# Substitutions in a minibinder against a DUF4440 domain protein

The surface this binder covers is a largely hydrophobic stretch of β-strands, bordered by loops, on a DUF4440 domain-containing protein from Methanosarcinaceae. The binder has 63 residues, forming a helix and a four-stranded sheet. All structures and outcomes here are model predictions, and none comes from an experiment.

Target sequence: MTTEDVLNTIENLSRQLQSAIGSQNTNEITKLYTENPKFLPRGGDIPQFDPLPENRWSKEYLSAYWEKVFRIPTMGCCKYIQRVNNIEVLGDVAYEIGTYHLAADTGVGEDLEEGAYFILWKKEDDQWKIAVHILNTGSSPKW

Starting binder sequence: MTAIERIAARLARRDYSILFREAFPTGDETVYLHVFFFFDEETGEYHKVAVVETADGPKEVFR

Structure prediction before any mutation:
Amino acid sequence: MTTEDVLNTIENLSRQLQSAIGSQNTNEITKLYTENPKFLPRGGDIPQFDPLPENRWSKEYLSAYWEKVFRIPTMGCCKYIQRVNNIEVLGDVAYEIGTYHLAADTGVGEDLEEGAYFILWKKEDDQWKIAVHILNTGSSPKW
Amino acid sequence: MTAIERIAARLARRDYSILFREAFPTGDETVYLHVFFFFDEETGEYHKVAVVETADGPKEVFR
Repeated sequence: MTTEDVLNTIENLSRQLQSAIGSQNTNEITKLYTENPKFLPRGGDIPQFDPLPENRWSKEYLSAYWEKVFRIPTMGCCKYIQRVNNIEVLGDVAYEIGTYHLAADTGVGEDLEEGAYFILWKKEDDQWKIAVHILNTGSSPKW
Repeated sequence: MTAIERIAARLARRDYSILFREAFPTGDETVYLHVFFFFDEETGEYHKVAVVETADGPKEVFR
């Protein structure tokens, strides 16, 4: 598989992620990740200096995070947009960086957050899956 | 001590607490992708950083 073929595959999977979040389909979201994904959203969910809960690196945690996000909108609208800046293929892994925008209509405003994202894609059984997904806001989280 | 170990030690010595570190192999034995999650004691801020380590040394690719 050429680097160009890998890039096209990852770009398509990134579009699938955005679509799955936009349709609020947690099963379609979790299918794009490895079995034990390192999902690091903006703060509030990161314990200070304690060992991270064992279940944090799980599809269950990932699903629970997005379910909480989907409950915020008063109109049921949640939109996640990524704008890729760079993708680099490193054999059986690739990383993707760019900016993201996560928006929901809360009845008192729009735009929950925006910032930079990092995704590490890992090839498993001829399928590319998200192994690490980092969302860094425009400012560091406080908690 | 590797270059990546020196970077991690520098982060820790500047009042940083490393909460999570993982290295991801790439299929090339000389290339690794590292993900760091640490707390900066001086600013009270959390940082999530990715570093690509090659034979030519480490390169921070995301913060």

At the start, binder F24, L33 and F62 lie against hydrophobic target residues such as F118, L120 and I134. Binder E22 forms a salt bridge with target K38, and binder K48 hydrogen-bonds to the target backbone. Each design below makes substitutions in the template, the best binder so far, and is compared with it.

## S17I

S17I leaves computed binding about level, so the template is unchanged. Neither serine nor isoleucine at this first-strand position keeps a lasting contact with the target, and the added hydrophobic surface apparently goes unused.

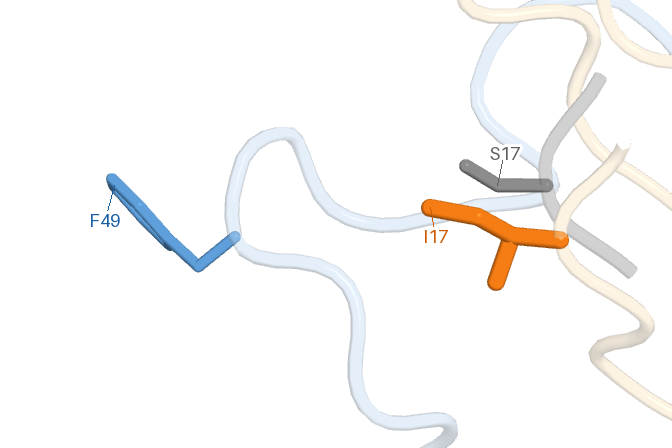
S17I near target F49, with the old side chain in gray, the new one in orange and target residues in blue. The close-ups each come from a single predicted structure, whose polar contacts are dashed; the discussion ignores those that don't recur across predictions.

## L19V

With L19V, the design ranks better and becomes the template. The leucine in the first strand has no stable partner, whereas valine reaches target L40. The binder also repositions: its F20 gains target V132, and its F24 trades V132 for target V93 and A131. Valine favors β-strands, and its shorter side chain may let the sheet settle more snugly.

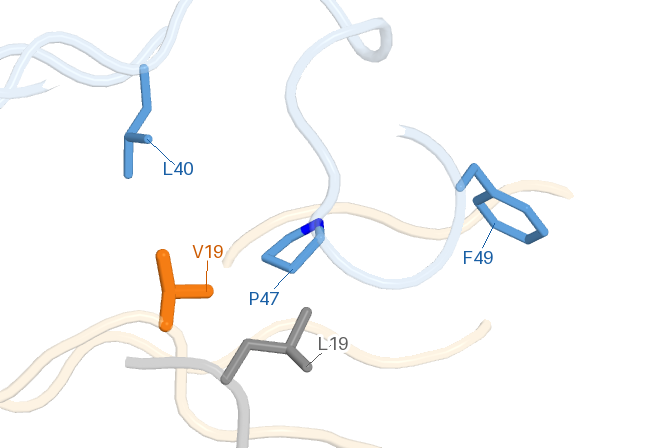
L19V with target L40, P47 and F49.

## T26V/L33F/E42Q

This combination scores below the template and is dropped. Binder T26, in the first strand, hydrogen-bonds to the backbone of target L90 and D92; valine has no hydroxyl and only leans on L90. In the second strand, phenylalanine at 33 keeps target F118 and L120 but exchanges V132 for L90 and Y95. Loop position 42 stays unengaged. Lost hydrogen bonds or the bulkier ring could each be responsible.

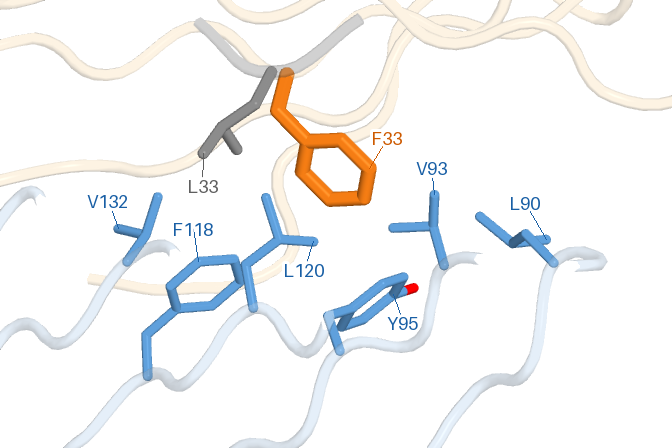
L33F among target L90, V93, Y95, F118, L120 and V132.

## R14H

R14H is predicted to be harmless but brings no gain, and it is not adopted. Neither residue at this helix position holds on to the target, which fits the lack of effect.

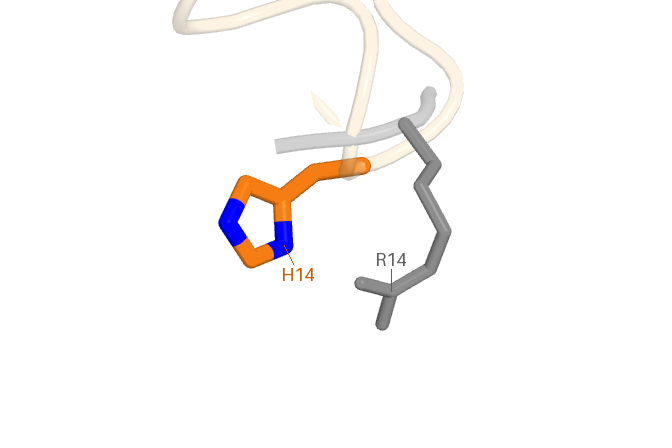
R14H, with no target residue near enough to draw.

## R14H/I18L/F38A

Computed binding goes up with R14H/I18L/F38A, and all three enter the template. Positions 14 and 18 remain out of steady contact. In the second strand, alanine at 38 touches target W143, which the phenylalanine did not, and binder L11 and D40 gain this C-terminal tryptophan too.

Removing the ring may open room for W143. That remains an inference: R14H does little alone, and I18L and F38A are never separated.

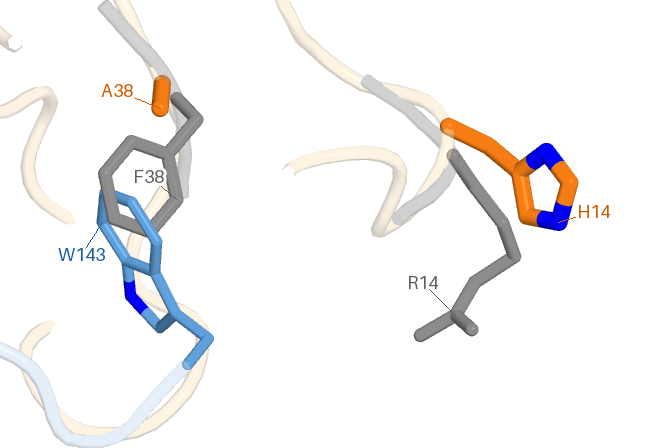
F38A and R14H with target W143.

## V31M

V31M ranks far worse, and the template keeps valine. This second-strand valine rests against target L90, while methionine finds no stable partner. Binder F20 also loses target V132, and binder F24 loses target K122 and A131. The longer side chain may disturb how this end of the sheet sits.

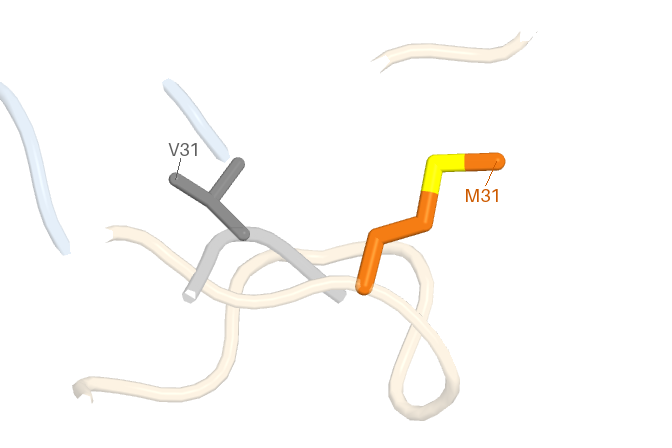
V31M, with the old binder laid onto the new pose and no target residue close enough to show.

## L33T/H47L/K48L

Together, these substitutions score far below the template and are discarded. No reliable bound arrangement is predicted, so only the old contacts can be read. Binder L33 covers target F118, L120 and V132, and binder H47, in the third strand, touches target N136 and P141. Binder K48 hydrogen-bonds to the backbone of target P41 and L135.

Threonine offers less hydrophobic surface, and a leucine side chain cannot donate hydrogen bonds. Either loss could matter, as could that of the histidine.

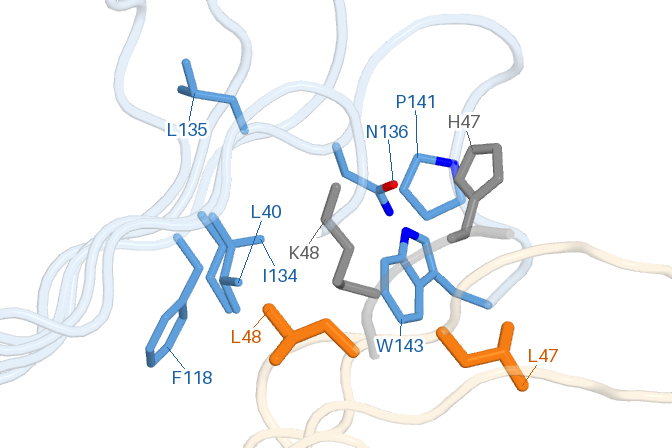
K48L and H47L with target L40, F118, I134, L135, N136, P141 and W143.

## F37A

F37A is expected to help and is carried forward. In the current template, this second-strand phenylalanine has no lasting contact, yet alanine meets target I46 and F49. Binder V19 gains target Q48 and F49, and binder Y16 gains target W143, although other contacts with W143 are lost. The small side chain probably lets this part of the target come closer to the sheet.

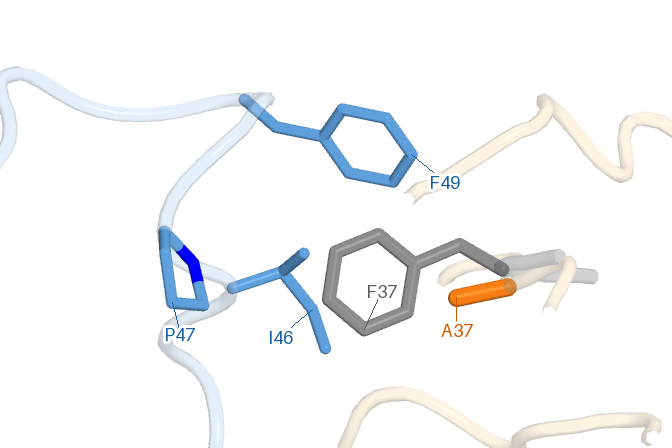
F37A beside target I46, P47 and F49.

## L18M/K48L/R63W

Computed binding goes down sharply with L18M/K48L/R63W, so the template stands. Methionine at 18 loses a marginal contact with target F49. At the binder's C-terminus, tryptophan keeps target W143 and adds I97, A116 and P141. Leucine at 48 touches target F118 and I134 but loses the hydrogen bonds to target P41, L135 and N136, and the binder moves.

Both designs containing K48L fall far behind, which suggests that this site needs a hydrogen-bond donor, though neither tests the substitution alone.

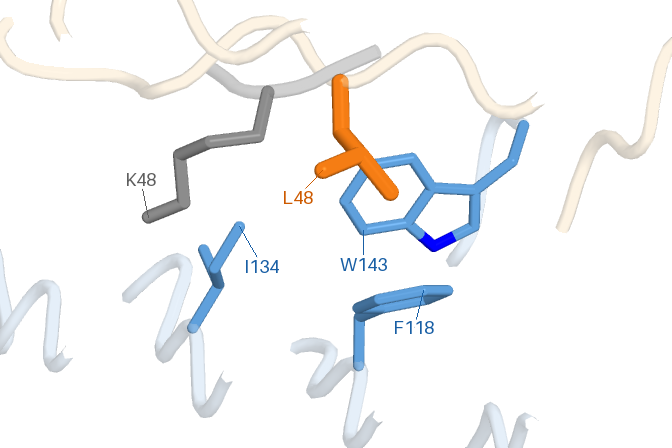
K48L with target F118, I134 and W143, the old binder laid onto the new pose.

## F62M

The F62M design ranks about the same, and phenylalanine stays. In the fourth strand, methionine retains target A116, Y117, F118 and I134 while giving up I97 and N136. A flexible hydrophobic side chain seems to cover this patch adequately.

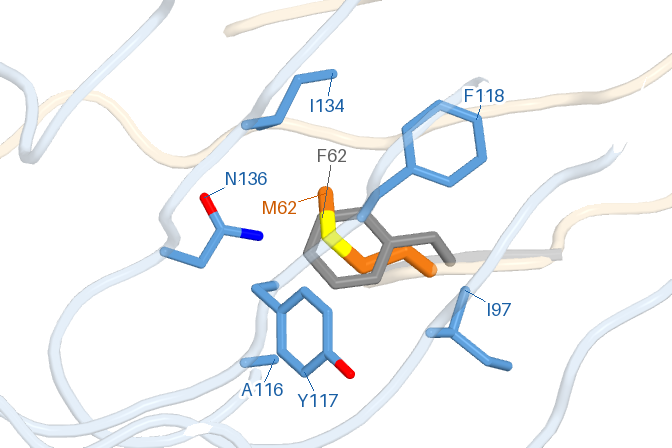
F62M against target I97, A116, Y117, F118, I134 and N136.

## E42V

E42V makes no appreciable difference to computed binding and is left out. Neither side chain in this binder loop engages the target, so the charge appears dispensable.

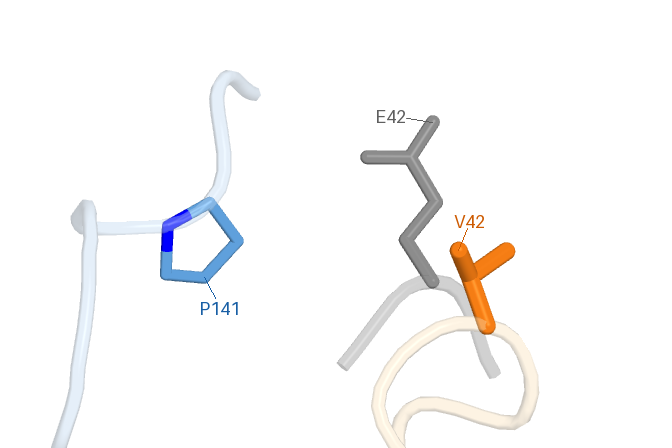
E42V near target P141.

## E22M/L33M/A50F

This set is predicted to be very harmful and is not kept. Methionine at 22, in the first strand, touches target K38 and V132 but cannot form the glutamate's salt bridge. Methionine at 33 keeps target F118 and L120 and loses V132. In the third strand, phenylalanine at 50 extends beyond target F118 to I134 and N136, both already covered by binder K48 and F62. Crowding there and the missing charge pair are plausible causes, but the substitutions cannot be told apart.

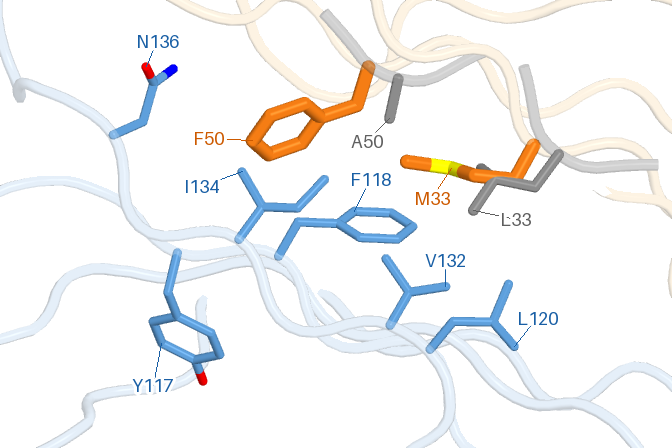
L33M and A50F with target Y117, F118, L120, V132, I134 and N136.

## Y46R

Y46R scores level with the template, which keeps tyrosine. This third-strand residue lies along target G44, D45, I46 and F49, with a backbone hydrogen bond to target G43. Arginine retains G44 and forms a salt bridge with D45, but the new charge pair brings no net predicted benefit.

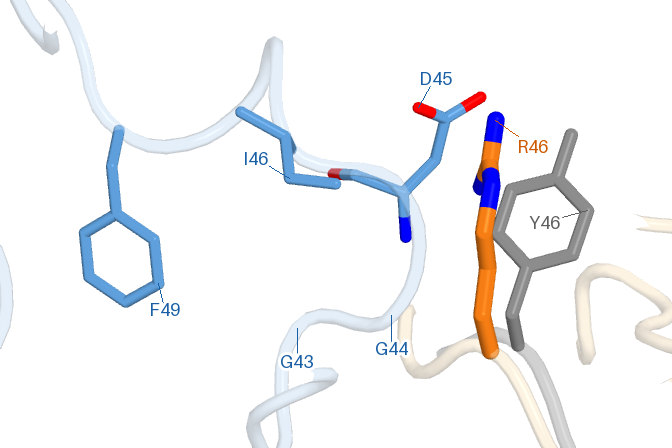
Y46R alongside target G43, G44, D45, I46 and F49.

## Y46A

Y46A is likewise predicted to be neutral and is not adopted. Alanine keeps only target I46, while binder F39 picks up target F49 and binder G44 gains a backbone hydrogen bond to target G44. Since arginine and alanine both serve, the tyrosine ring seems to contribute little that cannot be replaced.

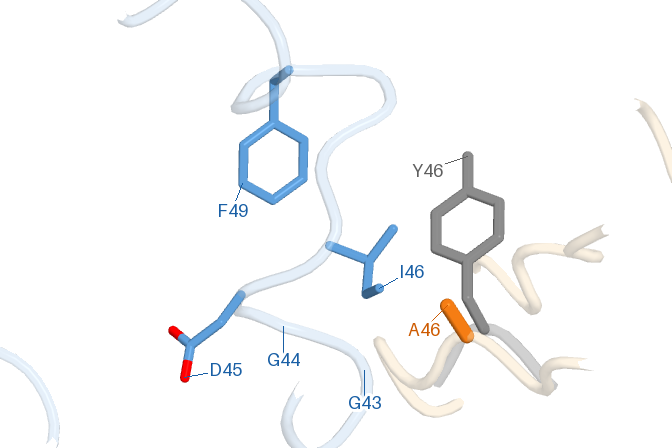
Y46A alongside target G43, G44, D45, I46 and F49.

## V31A

Computed binding holds steady with V31A, and the template is unchanged. Alanine loses target L90, which binder T26 now rests against while giving up its hydrogen bond to that residue. Methionine loses the same contact and fares far worse, so its size is the likelier problem.

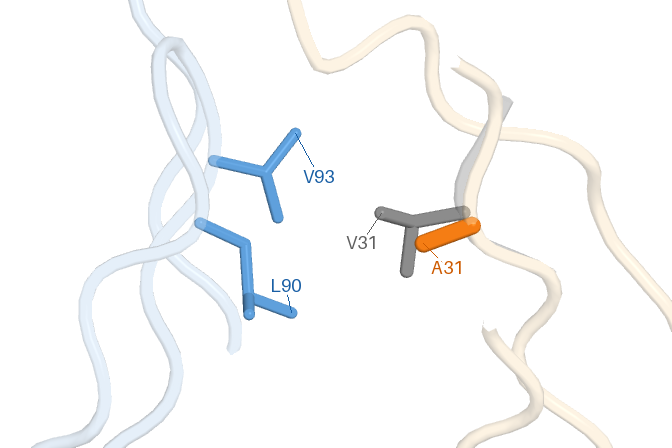
V31A near target L90 and V93.

## P25R

P25R ranks neither better nor worse, so proline remains. In the first strand, proline only grazes target V93, and arginine only grazes target D92 and V93. No salt bridge appears despite the nearby aspartate.

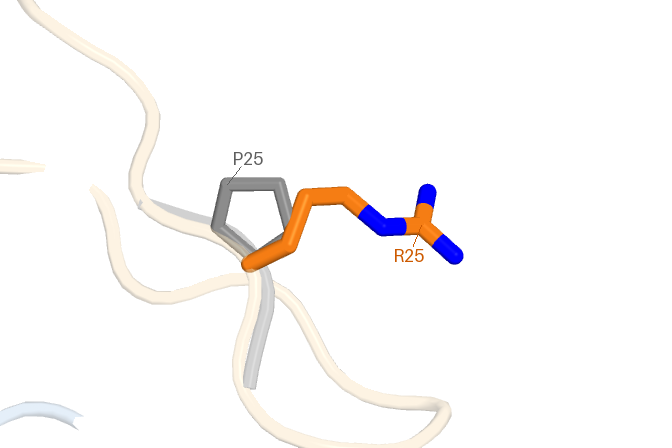
P25R, with no target residue within drawing range.

## What this target wants from a binder

The best design carries R14H/I18L/L19V/F37A/F38A. It ranks far better than the starting binder, and its interface is predicted with confidence.

Final binder sequence: MTAIERIAARLARHDYSLVFREAFPTGDETVYLHVFAAFDEETGEYHKVAVVETADGPKEVFR

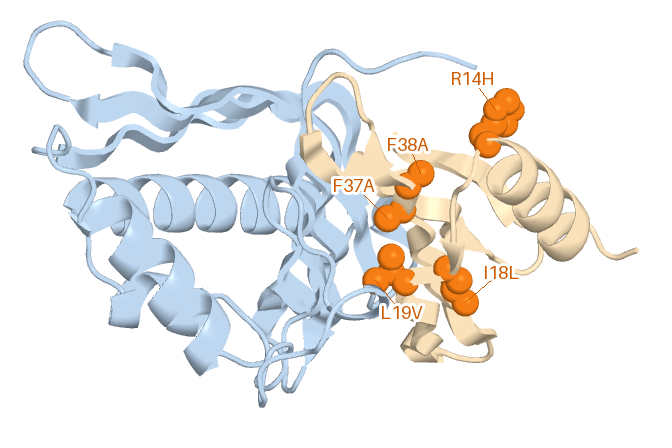
The whole final complex, with the target in pale blue, the binder in pale orange and side chains that differ from the start as orange spheres.

The predictions favor a hydrophobic sheet face, with binder F20, F24, L33, V61 and F62 covering the target's strands around F118, L120, V132 and I134. Methionine also serves at 62. They favor keeping the polar anchors as well: binder K48 to the target backbone, E22 to target K38 and, more tentatively, T26 to the backbone of target L90 and D92. The evidence for these anchors, and for keeping binder L33 and A50, comes from combined substitutions.

Smaller side chains are favored near target I46 and F49, namely valine at binder position 19 and alanine at 37. Alanine at 38 may make room for target W143, which the binder's helix touches in the final model. The substitutions tried at binder positions 17, 25, 42 and 46 make little difference.

The predictions argue against a long side chain at binder position 31, against trading the polar anchors for hydrophobic residues and, less certainly, against added bulk at 33 or 50.